# Minibinder variants against a YgiT-type zinc finger protein

The target was a YgiT-type zinc finger protein, possibly a single domain of it.

Target sequence: MSSEEKMKCIICNSENIVRKKVEEEIKKGRDVVFVPVETLVCQNCGERYYDRRTIQFLEGIEEKVKKEEVNLETVGKVLKVVGI

Starting binder sequence: NENFVPRRAIEALRRGEDAAVLRRAAEVMARELRRHFPDDPEVQRLVDEMERAVRTGDDAALLAVMRRLYRRLKDRDGDFRDSGYMYLLELAAQ

Predicted structure:
Amino acid sequence: MSSEEKMKCIICNSENIVRKKVEEEIKKGRDVVFVPVETLVCQNCGERYYDRRTIQFLEGIEEKVKKEEVNLETVGKVLKVVGI
Amino acid sequence: NENFVPRRAIEALRRGEDAAVLRRAAEVMARELRRHFPDDPEVQRLVDEMERAVRTGDDAALLAVMRRLYRRLKDRDGDFRDSGYMYLLELAAQ
């Protein structure tokens, strides 16, 4: 039986930290790519926490995005106000 | 879990922003390093330097000591190797 350690948020000291699926942002040139990943999130202040495995996964995905080895779907547009 | 680091500490190292969060993460890292390496005098000396850099707000010194910690620990076995704090040291050394 493993014990769960109660983690405190280093930003706000809340103990209300839960595992959630979030979308992490990767930049590719002018594009922003979202990667779904599970991480710990402080419910009081929103800070996200990563272990080494999650960081390594995100680094690997970023490499595949740069090499165009993943499928991407457009989910929105970035627009600029002009003529003012 | 002491294996986890805040996103903002990672971003502080990547972008040079949000140094206050990096300093708070370094406080936790110092405790973890003392716990994992109680019998390594060089690690203890470097942790003292890190704590001093945090207290004085000397972010260049903080980064320099993190790089030295990485060089000392990168080939060390044990539980600290898999922690997010080891990743912060690795990122500082890049």

All structures and binding outcomes described here were predicted computationally, and none was measured in an experiment.

## Loops at the edge of the interface

R81S left predicted affinity essentially unchanged from that of the starting design, which remained the incumbent. Binder R81 lay in a loop and made a backbone hydrogen bond to target R52, and serine kept that bond. The long, charged side chain therefore appeared dispensable.

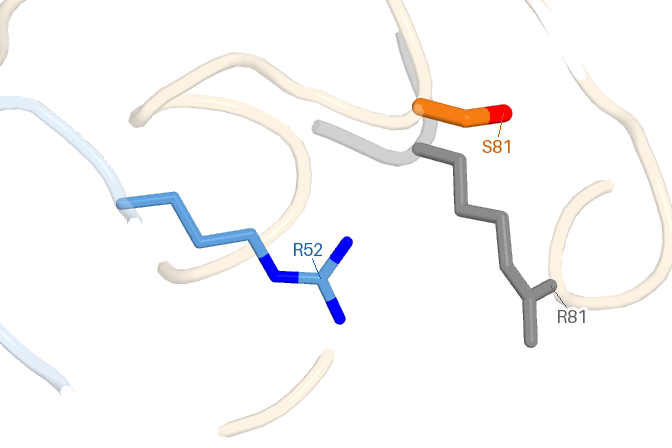
Binder mutation R81S beside target R52, with the old side chain in gray, the new one in orange and target residues in blue. The close-ups each come from a single predicted structure, whose polar contacts are dashed; the text goes by what most predictions agree on, which may be fewer bonds.

N1D was neither favored nor disfavored by the calculation and was not retained. The binder's first residue only grazed target M7 as asparagine and rested against it more fully as aspartate. Chain ends are often mobile, which may explain why the closer contact counted for little.

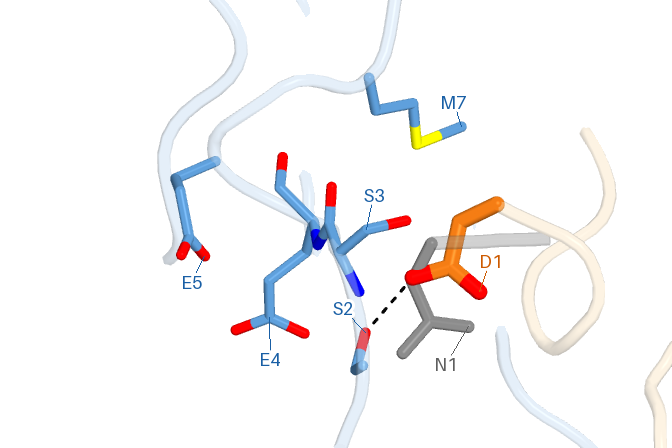
Binder mutation N1D with target S2, S3, E4, E5 and M7.

## The binder's N-terminal loop and first helix

The R8F variant was predicted to bind more weakly and was discarded. In the binder's first helix, R8 lay against target E47 and hydrogen-bonded to it through the backbone. Phenylalanine preserved both interactions and also reached target I11, while binder D82 gained a backbone hydrogen bond with target R52. These contacts did not explain the loss, although a positive side chain may suit the acidic E47 better than an aromatic ring does.

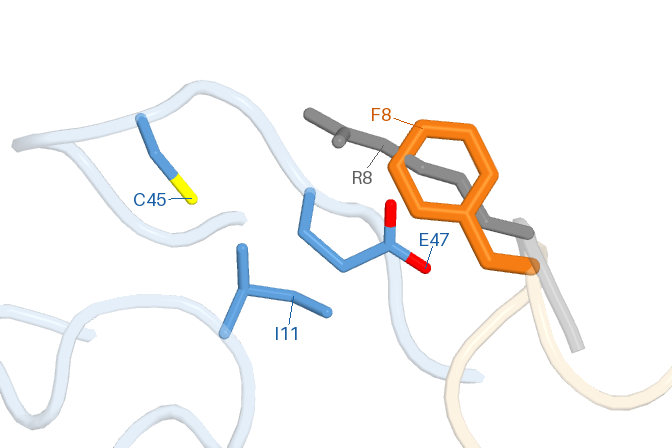
Binder mutation R8F with target I11, C45 and E47.

With P6W, predicted affinity decreased sharply, and the starting design was kept. Binder P6, in the loop leading into the first helix, had nestled against target I10, E47 and Y49. The model could not place the variant on the target reliably, so its contacts could not be read. Tryptophan was probably too large for the space occupied by the compact proline ring.

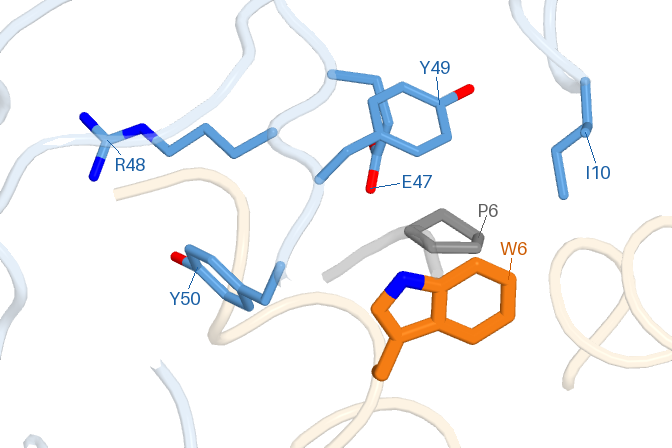
Binder mutation P6W, overlaid on the earlier design's pose, with target I10, E47, R48, Y49 and Y50.

V5S/R14D/V28L was strongly disfavored by the calculation and was also dropped. Binder V5 had paired its backbone with that of target Y50, while binder R14 and V28, in the first and second helices, had only brushed target E59 and I10, respectively. No dependable bound arrangement emerged for the variant. Aspartate at position 14 could have repelled target E59, and serine at position 5 could have loosened the backbone pairing, but the effects of the three mutations could not be separated.

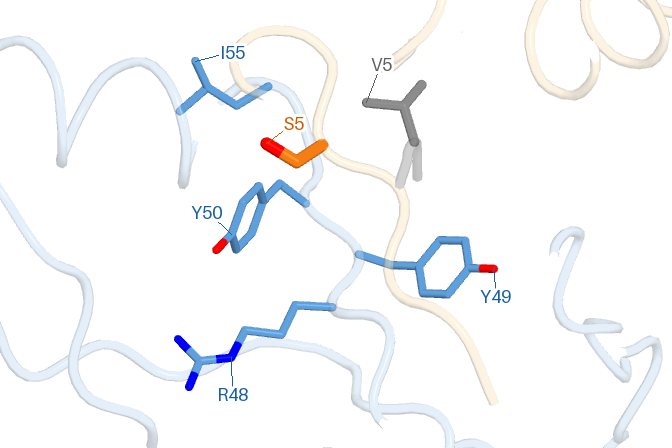
Binder mutation V5S, overlaid on the earlier design's pose, with target R48, Y49, Y50 and I55.

F4M increased predicted affinity, and this variant became the incumbent. Binder F4 had lain across target M7, L40, Y49, Y50 and D51, and methionine kept all of these contacts except that with M7. Elsewhere, binder D82 formed a backbone hydrogen bond with target R52, and binder R81 came near the similarly charged R52. A flexible hydrophobic chain may have let this particular design settle differently, but the contacts offered no clear cause for the gain.

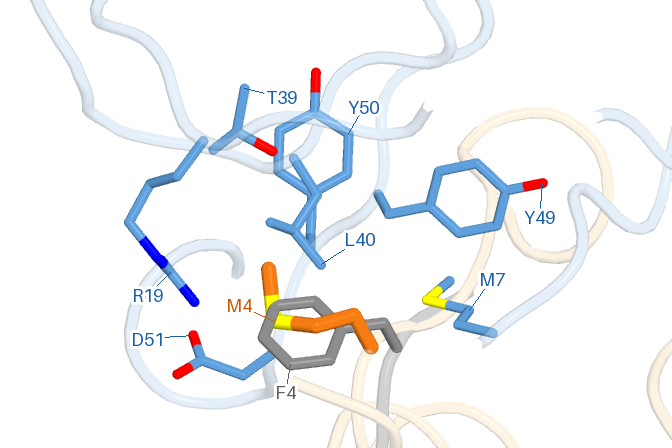
Binder mutation F4M with target M7, R19, T39, L40, Y49, Y50 and D51.

## The target helix around R52 and the neighboring strand

By the model, V28I/M86F/E90Q was about as likely to bind as the incumbent, which stayed in place. Isoleucine at binder position 28 met target I10 as valine had, and phenylalanine at position 86, in the fifth helix, took over methionine's contact with target R52. Farther along that helix, E90Q replaced a salt bridge to R52 with a faint contact. The mutations could each have mattered little, or their effects could have canceled.

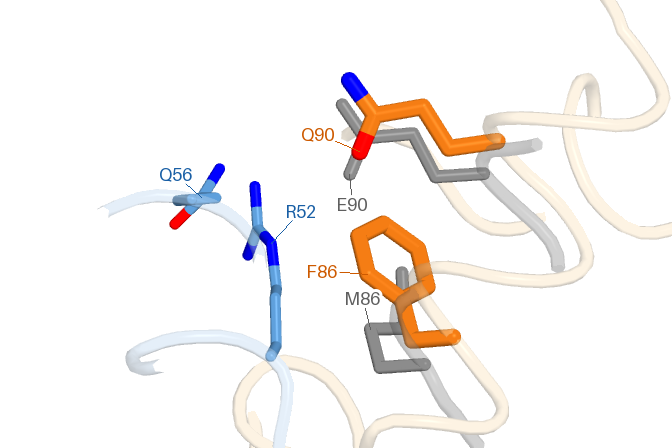
Binder mutations E90Q and M86F with target R52 and Q56.

D82G made no appreciable difference to predicted binding and was not adopted. The binder's loop residue D82 had made a backbone hydrogen bond with target R52 and a salt bridge with target R53. Glycine kept only the backbone bond. The salt bridge thus seemed to contribute little, as is common for ion pairs exposed to water.

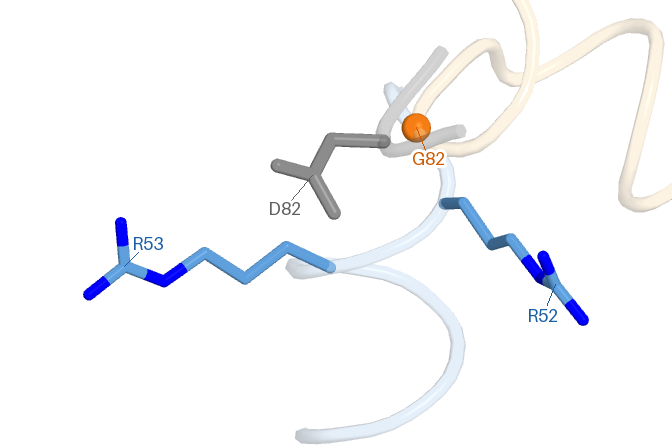
Binder mutation D82G with target R52 and R53.

R7L was level with the incumbent by the score and did not replace it. At the start of the binder's first helix, R7 made backbone hydrogen bonds to target E47 and R48 and leaned against target Y50. Leucine reproduced all of these interactions. The position appeared to work through its main chain and the nonpolar part of its side chain, with no evident need for a charge.

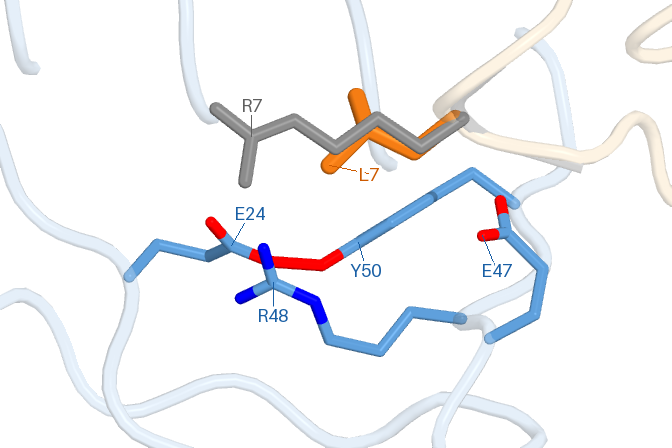
Binder mutation R7L with target E24, E47, R48 and Y50.

Predicted affinity fell with N1D/S83Q/Y87D, and the variant was set aside. Binder Y87, in the fifth helix, had spanned target R52, I55 and E59 and hydrogen-bonded to E59. Aspartate reached only R52, with which it formed a salt bridge. Binder D1 paired with target R19, while Q83 lost the slight contact that serine had made with target D51 and R52.

The binder also shifted on the target. Its V5 and R7 gained contacts with target I55 and R48, respectively, and its R8 formed a salt bridge with target E47 but left target I11. The backbone hydrogen bonds from binder R81 and D82 to target R52 disappeared. Removal of the tyrosine was a plausible cause of the decline, though the variant did not isolate it. The new salt bridges evidently did not compensate.

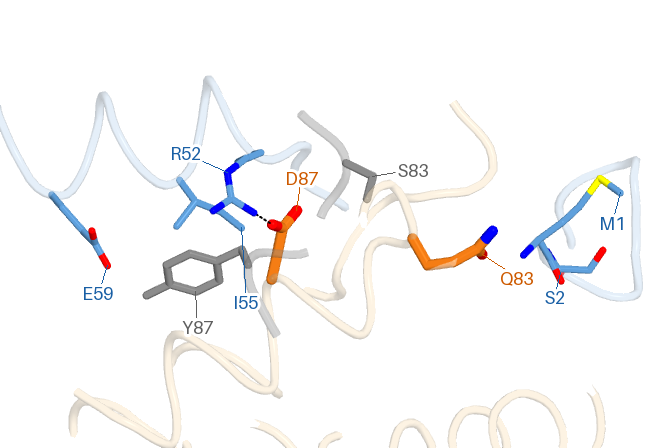
Binder mutations Y87D and S83Q with target M1, S2, R52, I55 and E59.

Y87W alone was predicted to bind far more weakly and was rejected. Tryptophan still covered target R52 and I55, but it touched Q56 in place of E59, and the hydrogen bond to E59 was lost. Binder R8 again came away from target I11. An aromatic ring was therefore not sufficient. Both replacements of Y87 were consistent with a need for tyrosine's shape and for a hydroxyl that reaches target E59.

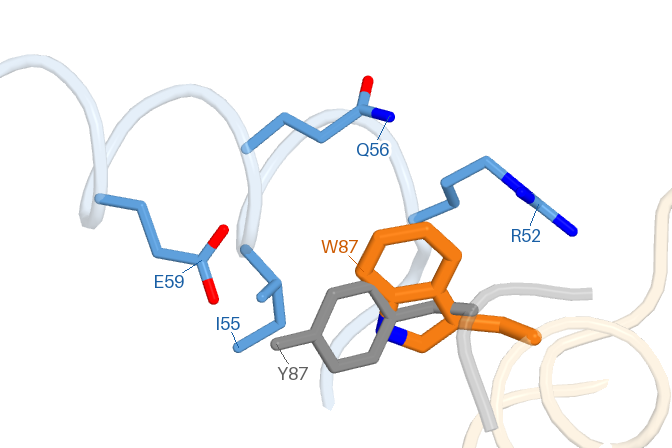
Binder mutation Y87W with target R52, I55, Q56 and E59.

## Side chains facing target I10, Y49 and R52

P6K made the binder much less likely to bind, by the model, and was not kept. Where proline had fitted against target I10, E47 and Y49, lysine yielded no trustworthy complex. The prospect of pairing with the acidic E47 did not rescue it. As with tryptophan, the likeliest explanation was a side chain too big for a confined site.

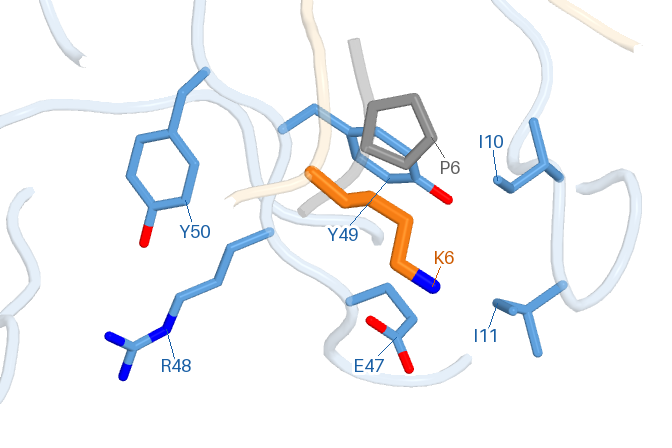
Binder mutation P6K, overlaid on the earlier design's pose, with target I10, I11, E47, R48, Y49 and Y50.

M86F on its own was favored by the calculation and joined F4M in the incumbent. Both methionine and phenylalanine lay against target R52, but a flat aromatic ring can stack on arginine and attract its positive charge, which may account for the gain. Because the same mutation had brought no net benefit in V28I/M86F/E90Q, one or both of its partners there had probably offset it. Loss of the salt bridge from binder E90 was the more obvious candidate.

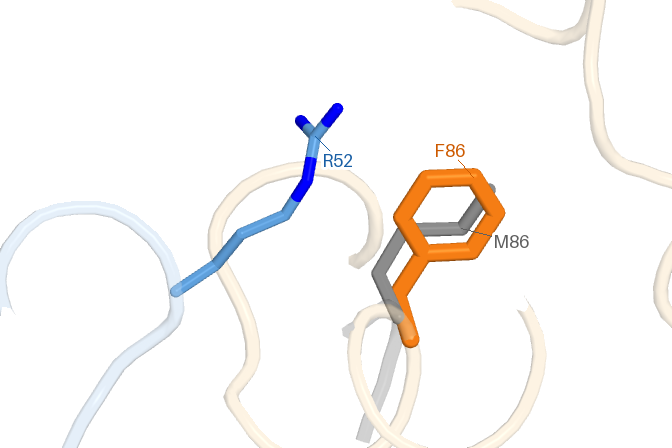
Binder mutation M86F with target R52.

P6S/A20E/F86Y was predicted to bind more tightly still, and all three mutations were carried forward. Binder S6 retained proline's contacts with target I10, E47 and Y49 and added a hydrogen bond to E47. Tyrosine at position 86 kept an aromatic ring against target R52, while position 20, in the second helix, had no consistent contact with the target before or after. The new hydrogen bond may have helped, but no single mutation could be credited. The accommodation of serine suggested that position 6 needed a small residue and not proline specifically.

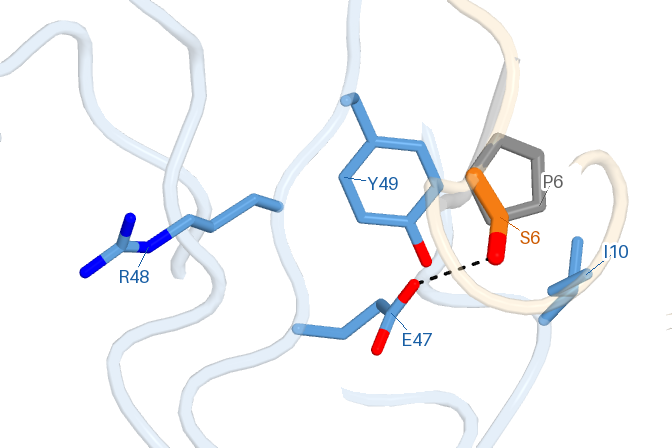
Binder mutation P6S with target I10, E47, R48 and Y49.

E2D had no clear effect on predicted affinity, so the incumbent stood. Binder E2 sat near another acidic residue, target E5, whereas the shorter aspartate made no lasting contact with the target. Any repulsion relieved at this loop position was apparently minor.

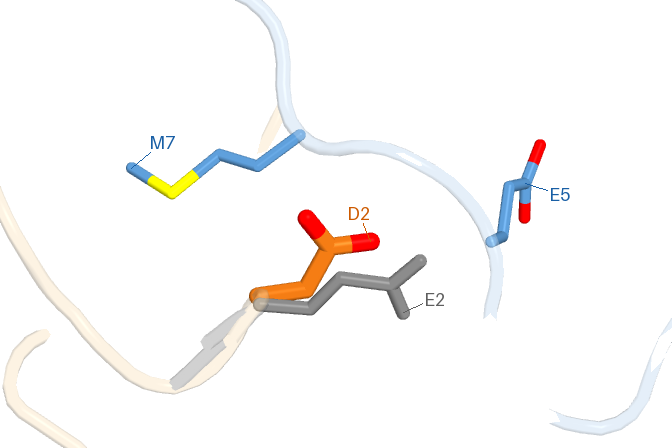
Binder mutation E2D with target E5 and M7.

The reversion M4F scored about the same as the incumbent, and methionine was retained. Both side chains contacted target L40, Y49, Y50 and D51. The earlier advantage of methionine thus did not recur, suggesting that it had depended on the rest of the binder sequence.

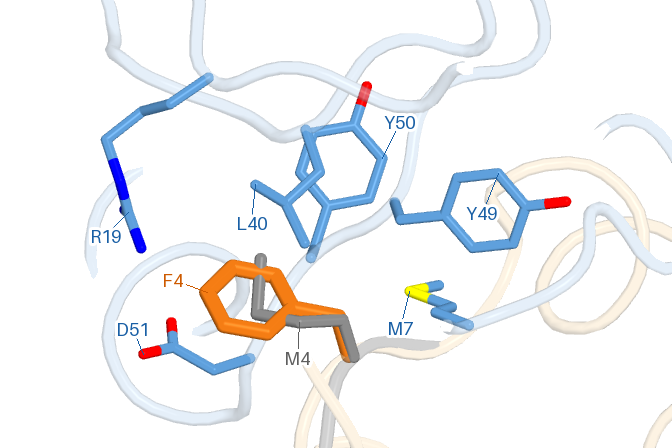
Binder mutation M4F with target M7, R19, L40, Y49, Y50 and D51.

## The interface as a whole

The best design carried F4M/P6S/A20E/M86Y relative to the start. It was far superior to the starting design by the score, and its interface was modelled with confidence.

Final binder sequence: NENMVSRRAIEALRRGEDAEVLRRAAEVMARELRRHFPDDPEVQRLVDEMERAVRTGDDAALLAVMRRLYRRLKDRDGDFRDSGYYYLLELAAQ

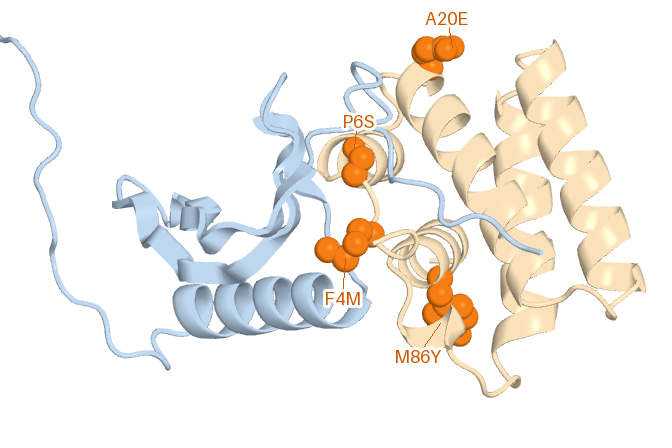
The whole final complex, with the target in pale blue, the binder in pale orange and side chains that differ from the start as orange spheres.

The predictions favored a binder that engaged two neighboring surfaces. Along target residues E47 to Y50, binder positions 5, 7 and 8 supplied backbone hydrogen bonds. Position 4 accepted either methionine or phenylalanine as a hydrophobic partner for target L40, Y49 and Y50. Position 6 was best kept small, as serine or proline, and arginine was preferred to phenylalanine at position 8. Binder V21 and R24 covered target I11 and I10 but were never varied.

On the target helix, the predictions favored an aromatic ring at binder position 86 against R52, and tyrosine at position 87 to lie across I55 and hydrogen-bond to E59. The salt bridges from binder E90 to target R52 and from binder R14 to target E59 may be worth keeping, although neither was tested alone. Binder positions 1, 2, 7, 81 and 82 tolerated the single mutations tried. The changes to avoid, by these predictions, were large or long side chains at position 6, replacement of R8 or Y87 with the residues tried, and the combination V5S/R14D/V28L.